# Shaping a nanobody against a bacterial aminopeptidase

The target is an aminopeptidase from the Bacillus cereus group, or possibly one domain of it. Its site combines helices and loops, which a nanobody meets with its framework and its three binding loops, CDR1 to CDR3. Every structure and binding effect here is predicted by computation, not measured.

Target sequence: MGKMINNTIPSFLKLWESNEVELAALNQYFTSHPEIFEEYFKYHCPNMKESLSNAINLYPAKIEDIRIIAESLPIIIQEVTNAYHNKFNFDVKMKFHLFVGGFGSNAFVEREIIGDIFFAAEKLPPDLNHLRVIVAHEIGHIYHNVMLQNDGMDWGKAEWADATVNLYREGVATYLSKQIIKGLNESVYYTHMTMMVNVGYNAI

Starting nanobody: QVQLQESGGGLVQAGGSLRLSCAASGNNLSDSVNGWYRQAPGKEREFVAGISGTGTSYADSVKGRFTISRDNAKNTVYLQMNSLKPEDTAVYYCAAILWFSDETYWGQGTQVTVSS

This is the structural model for those sequences.
């Protein structure tokens, strides 16, 4: 009961199935979801116009993965949310945005104590274990923030953009993902951490 | 650092066949989505075929004539091109899309010329 999923992936797939994925229709999809794409194109996929041209050429290679993720990701979000509840005995009211973007960041969280969580299907792996870890990592940021608040964190002094703080926060989210999704090869947990640092959302 | 190198292009008569190869280094292709693209003179680069762990996809203009495949042990993607037509003449590019990188990786291209 502590989550809401804004799933826009089916809207994109309808365009694909009708052979209508072209510049104008894609722009309409983006402008119909400003709650996602204003944040996304400002911070997580700069140079929107160039990204659109490249994206139209890249979607065909990713479309089968996108179909799998559209089906599995909502289920995994519920599974991982339940795992956090079972581990820590509290819920956090979270909002999730599932979308098809322009091949920028694969996942990110707003810079808020309880920020909305965003998943870009065209940049996600269809492998269920990688998806579980990515979802656990992003939810982990929110749980980390709530734990810091409960411990008396002074958010007015938080250095959200500092590179050392970002690395620490990524390390905690990776640790939490390992506590929630157990028994996987170590590389599964750290591949996502390396990607988050390299894409620059948390390093900007 | 992912690098892609295409080979197998050349001159062929209409109705003939060619097999393109794309050798990757710096990463395992099994963790990526791979595509073949082509660009004819004065035209935009267009999708030809794609392959992932979940399946394959093809442009309508090549369905039934071209087959994409991947050999993970050799870290190589292939494009088998049969029943070639003059309109298939283009530079063919290999691409790799990795979910853990913000870059799409491209090869340098290989020329395919189909004479009538």
């Amino acid at each position: 009961m502590g989550k809401m999923i804004n799933n826009t992936i089916p809207s994109f797939l309808k365009l694909w199935e009708s052979n209508e994925v072209e510049l104008a229709a894609l722009n309409q999809y983006f402008t119909s979801h400003p709650e996602i794409f204003e944040e996304y194109f400002k911070y997580h996929c700069p140079n929107m116009k160039e990204s659109l041209s490249n994206a139209i050429n890249l979607y065909p290679a990713k479309i089968e993965d996108i179909r799998i993720i559209a089906e599995s990701l909502p289920i995994i979000i519920q599974e991982v949310t339940n795992a956090y509840h079972n581990k820590f005995n509290f819920d956090v009211k979270m909002k999730f945005h599932l979308f098809v973007g322009g091949f920028g960041s694969n996942a990110f969280v707003e810079r808020e104590i309880i920020g909305d969580i965003f998943f870009a299907a065209e940049k996600l792996p269809p492998d269920l274990n990688h998806l579980r870890v990515i979802v656990a990592h992003e939810i982990g940021h929110i749980y980390h923030n709530v734990m810091l608040q409960n411990d008396g964190m002074d958010w007015g002094k938080a250095e959200w953009a500092d590179a050392t703080v970002n690395l620490y926060r990524e390390g905690v989210a990776t640790y939490l993902s390992k506590q929630i999704i157990k028994g996987l090869n170590e590389s599964v947990y750290y591949t996502h951490m390396t990607m988050m640092v390299n894409v620059g959302y948390n390093a900007i | 650092q992912v690098q892609l190198q295409e080979s197998g292009g050349g001159l062929v008569q209409a109705g003939g066949s060619l097999r393109l190869s794309c050798a990757a280094s710096g990463n395992n292709l099994s963790d990526s989505v791979n595509g073949w693209y082509r660009q004819a003179p004065g035209k935009e680069r267009e999708f030809v075929a794609g392959i992932s762990g979940t399946g394959t996809s093809y442009a309508d203009s090549v369905k039934g004539r071209f087959t994409i495949s991947r050999d993970n042990a050799k870290n190589t993607v292939y494009l088998q091109m049969n029943s070639l037509k003059p309109e298939d003449t283009a530079v063919y590019y290999c691409a790799a899309i990795l979910w853990f990188s913000d870059e799409t990786y491209w090869g340098q291209g290989t020329q395919v010329t189909v004479s009538s």

Residues are numbered sequentially along each chain, not by an antibody scheme. Each substitution is made in the working design, the best nanobody so far.

## CDR3 and CDR1

Problem: The binder's Trp99 rests against target Leu124, Pro125, His130, Ile134 and Thr191, with a backbone hydrogen bond to Asn106. Should we expect W99Y to boost binding?

Solution: Yes, a boost is predicted, and W99Y enters the working design. Tyr99 hydrogen-bonds to target Asp65 and lies along Leu124, Pro125 and Pro126. It probably benefits from pairing an aromatic ring with a hydroxyl that reaches the acid.

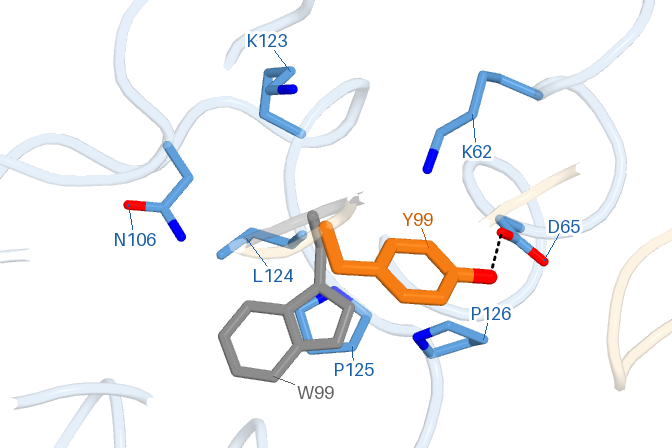
W99Y near target Asp65, Leu124 and Pro125, with the old side chain gray, the new one orange and target residues blue. Throughout, dashed lines are the polar contacts of just the one model drawn; the text goes by what most predictions agree on, which may be fewer bonds.

Problem: The binder's Val33 touches target Ala61 and Lys62. What is your call on V33I: keep, cut or indifferent?

Solution: Cut; predicted binding worsens sharply. Ile33 touches the same residues, but binder Ile97 loses target Lys62. The extra carbon may crowd a snug spot.

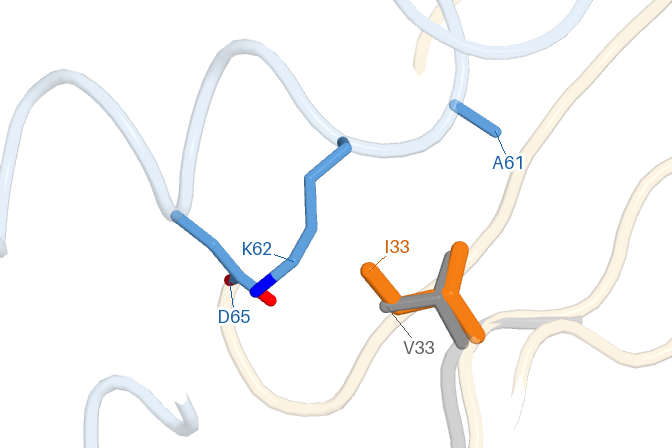
V33I beside target Ala61, Lys62 and Asp65.

Problem: The binder's Phe100 sits against target Pro125, His130 and Thr191. Is the F100Y design likely to gain or lose affinity?

Solution: It is predicted to lose affinity, so Phe100 stays. Tyrosine keeps those contacts, adds target Met195 and hydrogen-bonds to His130. These gains do not explain the decline, though burying a hydroxyl may cost more than its bond repays.

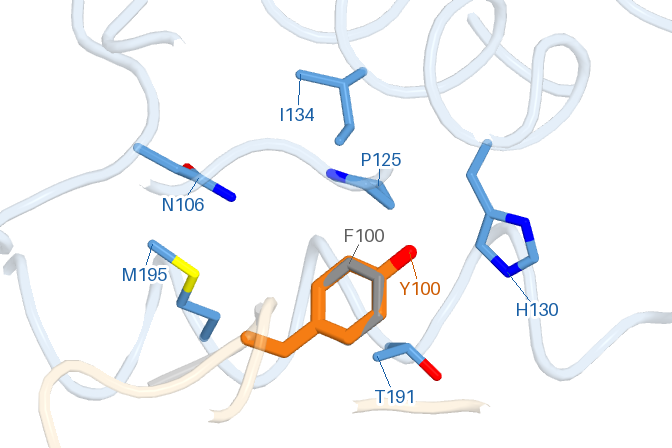
F100Y among target Pro125, His130, Thr191 and Met195.

## Hydroxyl side chains of CDR2 and CDR3

Problem: The binder's Ser52 hydrogen-bonds to target Asp65. Would S52R make a stronger or weaker candidate?

Solution: Much weaker, the prediction suggests, and it is dropped. No reliable bound arrangement emerges. Arginine could in principle pair with the acid, but probably lacks room here.

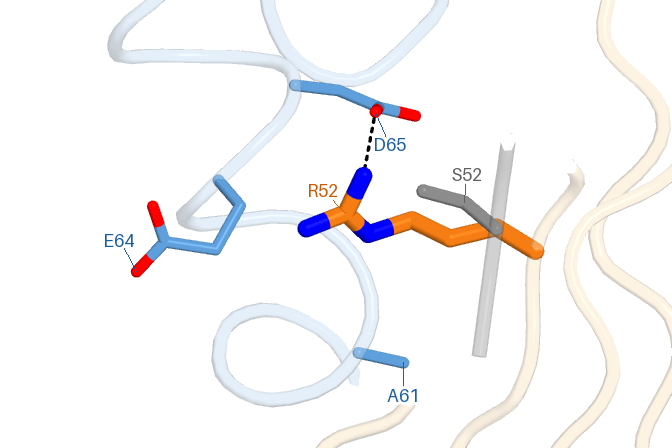
S52R near target Ala61, Glu64 and Asp65.

Problem: The binder's Ser101 hydrogen-bonds through its backbone to target Lys123. How does S101R affect recognition of the target?

Solution: Predicted recognition suffers, so serine stays. The backbone bond survives, leaving no contact change to explain the loss.

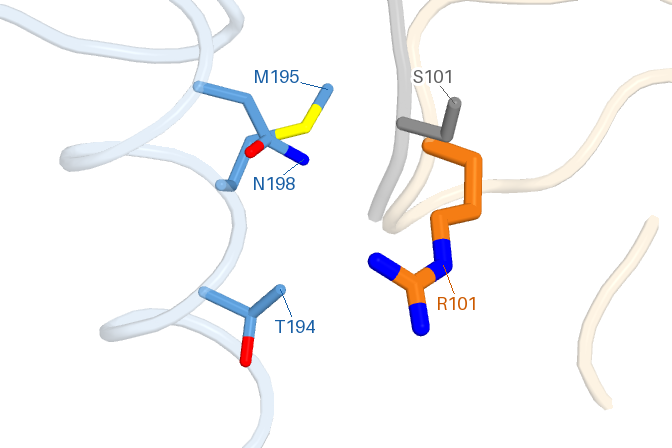
S101R near target Thr194, Met195 and Asn198.

Problem: The binder's Ser57 hydrogen-bonds to the backbone of target Pro60. Is S57R beneficial, detrimental or neutral?

Solution: Detrimental in the computation, and set aside. Arg57 trades that bond for contact with target Ala61 and Glu64. Binder Thr104 reaches target Leu58, but binder Ser52 loses its bond to target Asp65. The new packing seems a poor exchange for the hydrogen bonds.

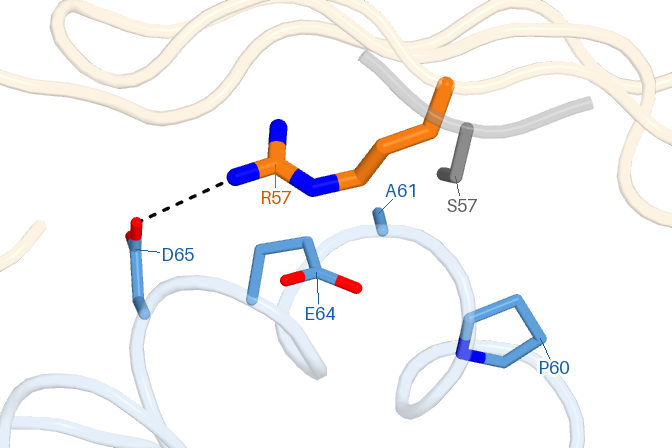
S57R beside target Pro60, Ala61 and Glu64.

Problem: The binder's Tyr99 bonds to target Asp65 and covers Leu124 through Pro126. Should we expect a boost from Y99R?

Solution: No, expect a steep decline, so tyrosine stays. The nanobody cannot be placed with confidence. A positive charge near target Asp65 apparently cannot replace the ring.

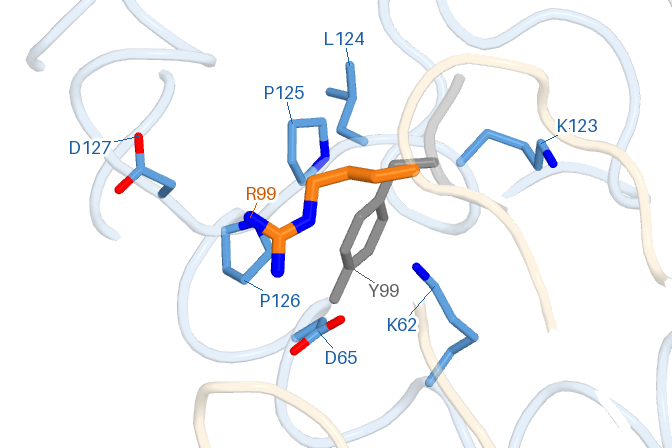
Y99R laid onto the earlier design's pose, near target Asp65, Pro125 and Asp127.

Problem: Y99K puts lysine in place of that same tyrosine, between target Asp65 and the Pro125 loop. Keep, cut or indifferent?

Solution: Cut; modelled binding is far worse, again without a dependable pose. Tryptophan and tyrosine both outperform the flexible cations, which suggests that this proline-bearing surface prefers an aromatic face.

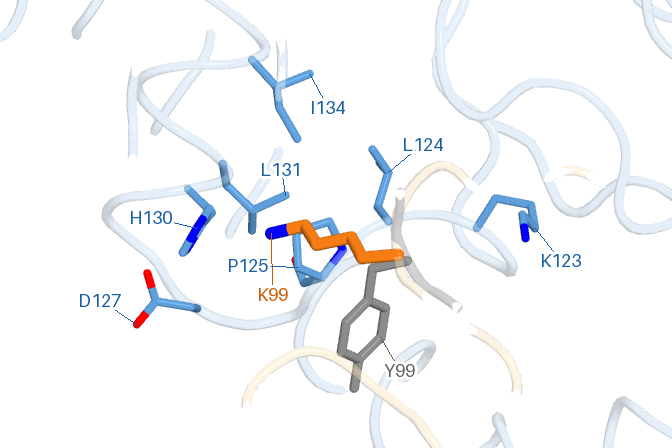
Y99K laid onto the earlier design's pose, near target Leu124, Pro125 and Asp127.

## Target Asp65 and the outskirts of the interface

Problem: The binder's Thr54 hydrogen-bonds to target Asp65 and touches Ile68 and Pro126. Is T54S likely to gain or lose affinity?

Solution: A gain is predicted, and T54S is carried forward. Ser54 keeps the bond and now nestles against target Glu64 and Asp65, while binder Asp102 gains a salt bridge to target Lys123. Shedding threonine's methyl may let the loop settle more comfortably.

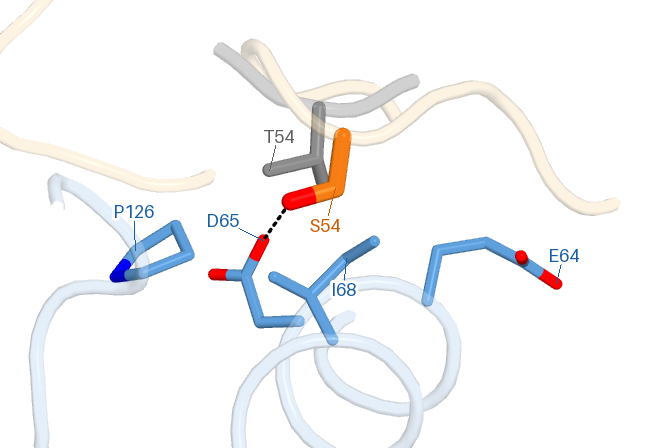
T54S among target Glu64, Asp65, Ile68 and Pro126.

Problem: The binder's Asp31 has no consistent contact with the target. Would D31I make a stronger or weaker candidate?

Solution: Stronger, by prediction, and D31I joins the working design. Ile31 has no lasting contact either, but the pose shifts. Binder Ser32 gains a hydrogen bond to target Lys62, binder Val33 moves from target Ala61 to Leu58, and binder Tyr37 switches its bond from target Asn57 to Asn54. The benefit seems indirect, perhaps through a reshaped CDR1.

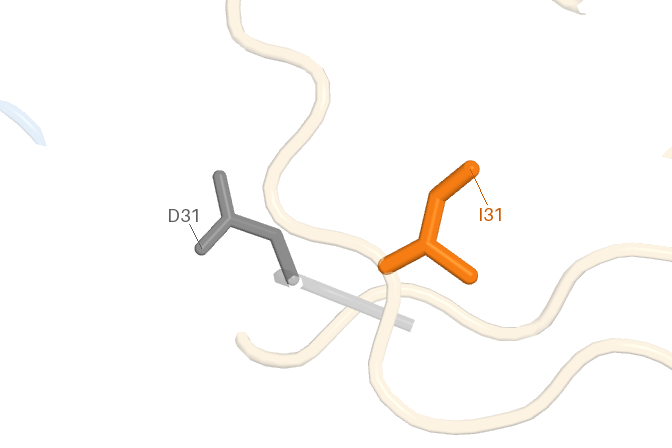
D31I, with the old binder laid onto the new pose and no target residue close enough to draw.

Problem: The binder's Glu103 also lacks a regular partner on the target. What does E103D do to recognition?

Solution: Predicted recognition looks essentially the same, and Glu103 stays. Aspartate finds no steady partner either, so shortening this acid probably matters little.

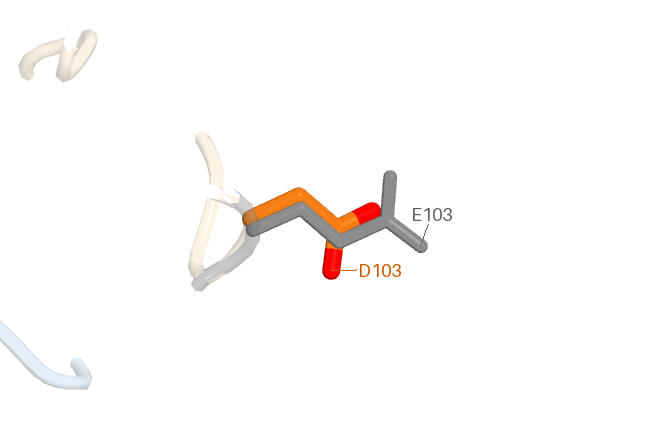
E103D, with no target residue near enough to show.

## The face against target Leu58 and Ala61

Problem: In the shifted pose, the binder's Val33 leans on target Leu58. Which label fits V33I now: beneficial, detrimental or neutral?

Solution: Strongly detrimental, as computed, so valine stays. No trustworthy pose is found. Isoleucine fares badly in both settings, which supports a tight size limit.

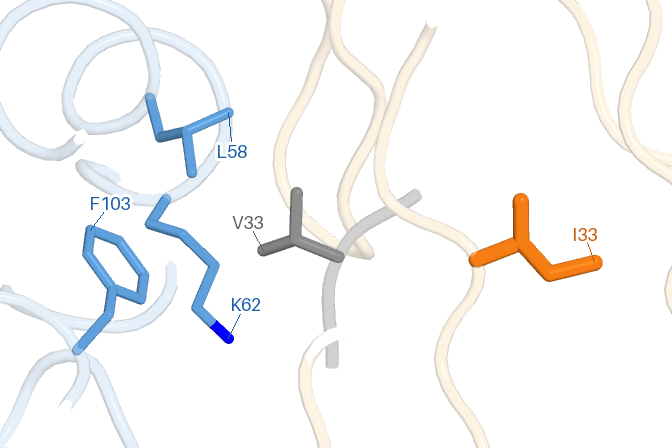
V33I laid onto the earlier design's pose, near target Leu58, Lys62 and Phe103.

Problem: The binder's Ser52 now hydrogen-bonds to the backbone of target Ala61. Should we expect S52A to boost binding?

Solution: No, expect about the same, and serine is retained. Ala52 tucks against target Ala61 and Lys62, and binder Tyr99 picks up target Lys123. Taken with S52R, this suggests that small size matters more than the hydroxyl.

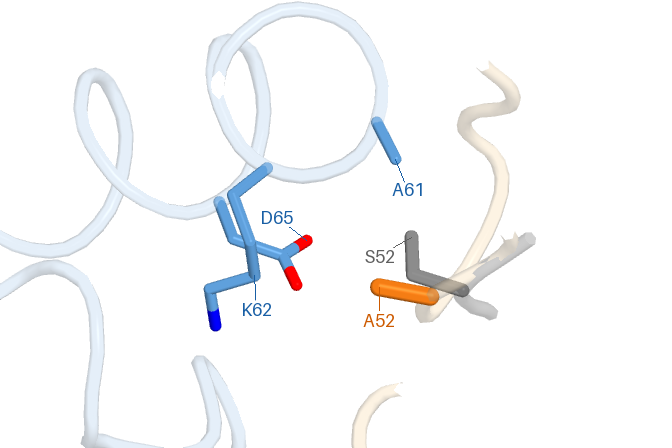
S52A beside target Ala61, Lys62 and Asp65.

Problem: The binder's Gly50 only grazes target Leu58 and Ala61. Your call on G50L: keep, cut or indifferent?

Solution: Cut; predicted binding falls steeply. Binder Leu50 and Ile97 meet target Leu58, and binder Ser52 presses on target Ala61. However, binder Phe47 loses target Leu58, and binder Ile97 loses target Phe103 and Lys123. Leucine seems to displace packing that was already useful.

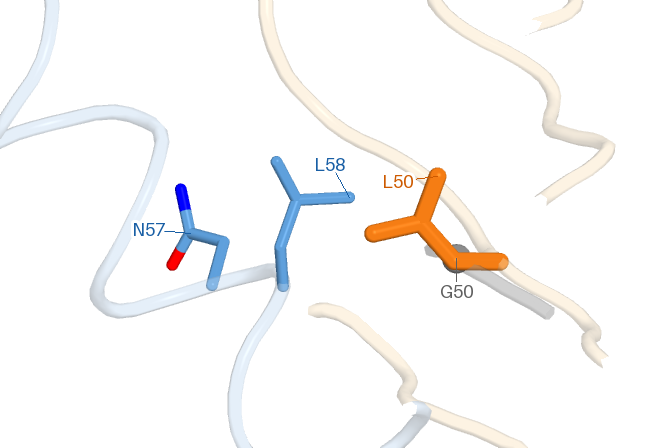
G50L beside target Asn57 and Leu58.

## Around the three binding loops

Problem: The binder's Leu98 makes a backbone hydrogen bond to target Lys123. Is L98G likely to gain or lose affinity?

Solution: A large loss is predicted, so leucine stays. Gly98 holds no steady contact, and the nanobody shifts toward target Asn57, Pro60 and Ala61, giving up the contacts gained with D31I. Leucine may brace CDR3 so that its backbone can bond, a job for which glycine is probably too flexible.

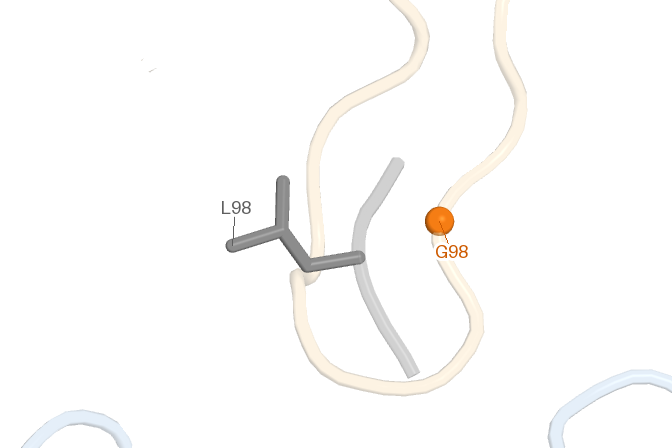
L98G, with no target residue close enough to draw.

Problem: The binder's Gly55 just brushes target Ala61. Would G55M make a stronger or weaker candidate?

Solution: Far weaker in the model, with no convincing pose, so glycine stays. The turn may need glycine's backbone freedom, or may lack space for a side chain.

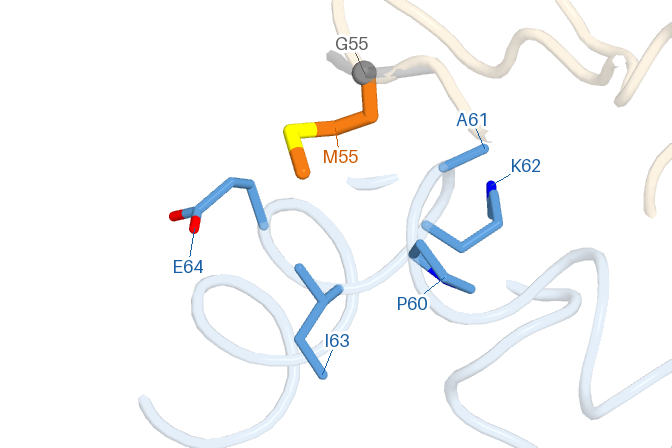
G55M laid onto the earlier design's pose, near target Pro60, Ala61 and Glu64.

Problem: The binder's Asn28 lightly touches target Thr191. How does N28T change recognition?

Solution: Computed recognition is essentially unchanged, and the substitution is not adopted. Thr28 has no persistent contact. Binder Ser57 gains target Ala61 while binder Val33 loses target Leu58, changes that may offset each other.

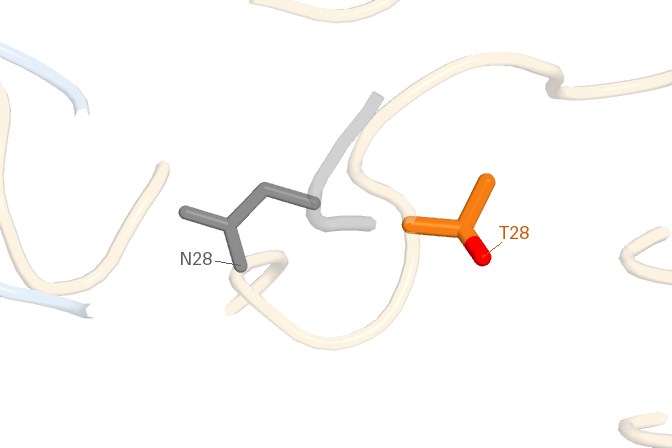
N28T, with the old binder laid onto the new pose and no target residue near enough to show.

Problem: The binder's Ser54 hydrogen-bonds to target Asp65. Is S54N beneficial, detrimental or neutral?

Solution: Neutral, by prediction, and serine remains. Asparagine preserves the bond. All three residues tried here can make it, so threonine's disadvantage may lie in branching next to the backbone.

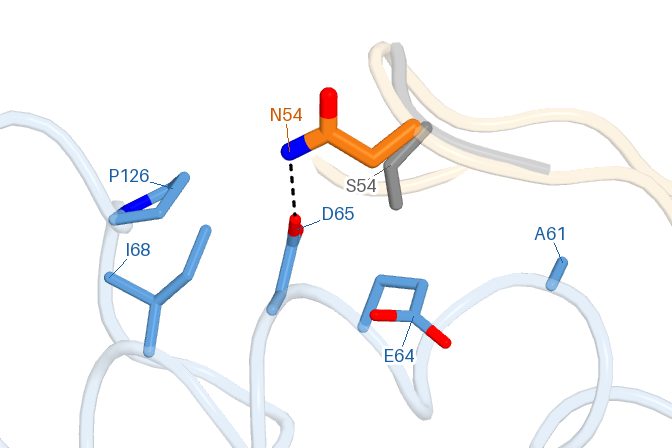
S54N near target Glu64, Asp65 and Ile68.

## The whole interface

The best design carries W99Y, T54S and D31I. It is predicted to bind far better than the starting nanobody, and its interface is modelled with confidence.

Final nanobody: QVQLQESGGGLVQAGGSLRLSCAASGNNLSISVNGWYRQAPGKEREFVAGISGSGTSYADSVKGRFTISRDNAKNTVYLQMNSLKPEDTAVYYCAAILYFSDETYWGQGTQVTVSS

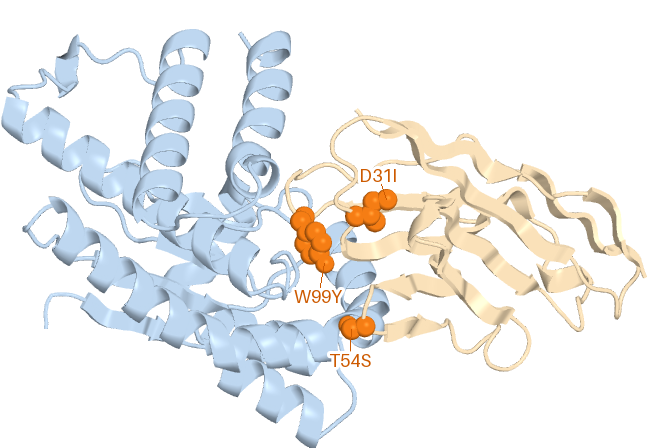
The final complex, with the target pale blue, the binder pale orange and the side chains that differ from the start as orange spheres.

What does this target want from a binder? In CDR3, the predictions favor aromatic rings: Tyr99 against target Leu124 and Pro125, and Phe100, without a hydroxyl, against target Ile134, Thr191, His192 and Met195. In the final pose, Tyr99 bonds through its backbone to target Asn106 and no longer to Asp65, so its packing is the more constant feature. Binder Leu98 and Ser101 hold target Lys123 through their backbones, flanked by binder Ile97 on target Phe103 and binder Asp102 on target Ser105.

Along the helical face, the predictions favor compact binder residues: valine at 33, glycine at 50 and 55, serine or alanine at 52, serine at 57, and serine or asparagine at 54 to bond with target Asp65. Framework Tyr37 and Phe47 complete this face, and binder Ile31 appears to help indirectly.

They disfavor extra bulk at binder positions 33, 50 and 55, glycine at 98, and long, positively charged side chains at 52, 57, 99 and 101, even where a target acid lies nearby.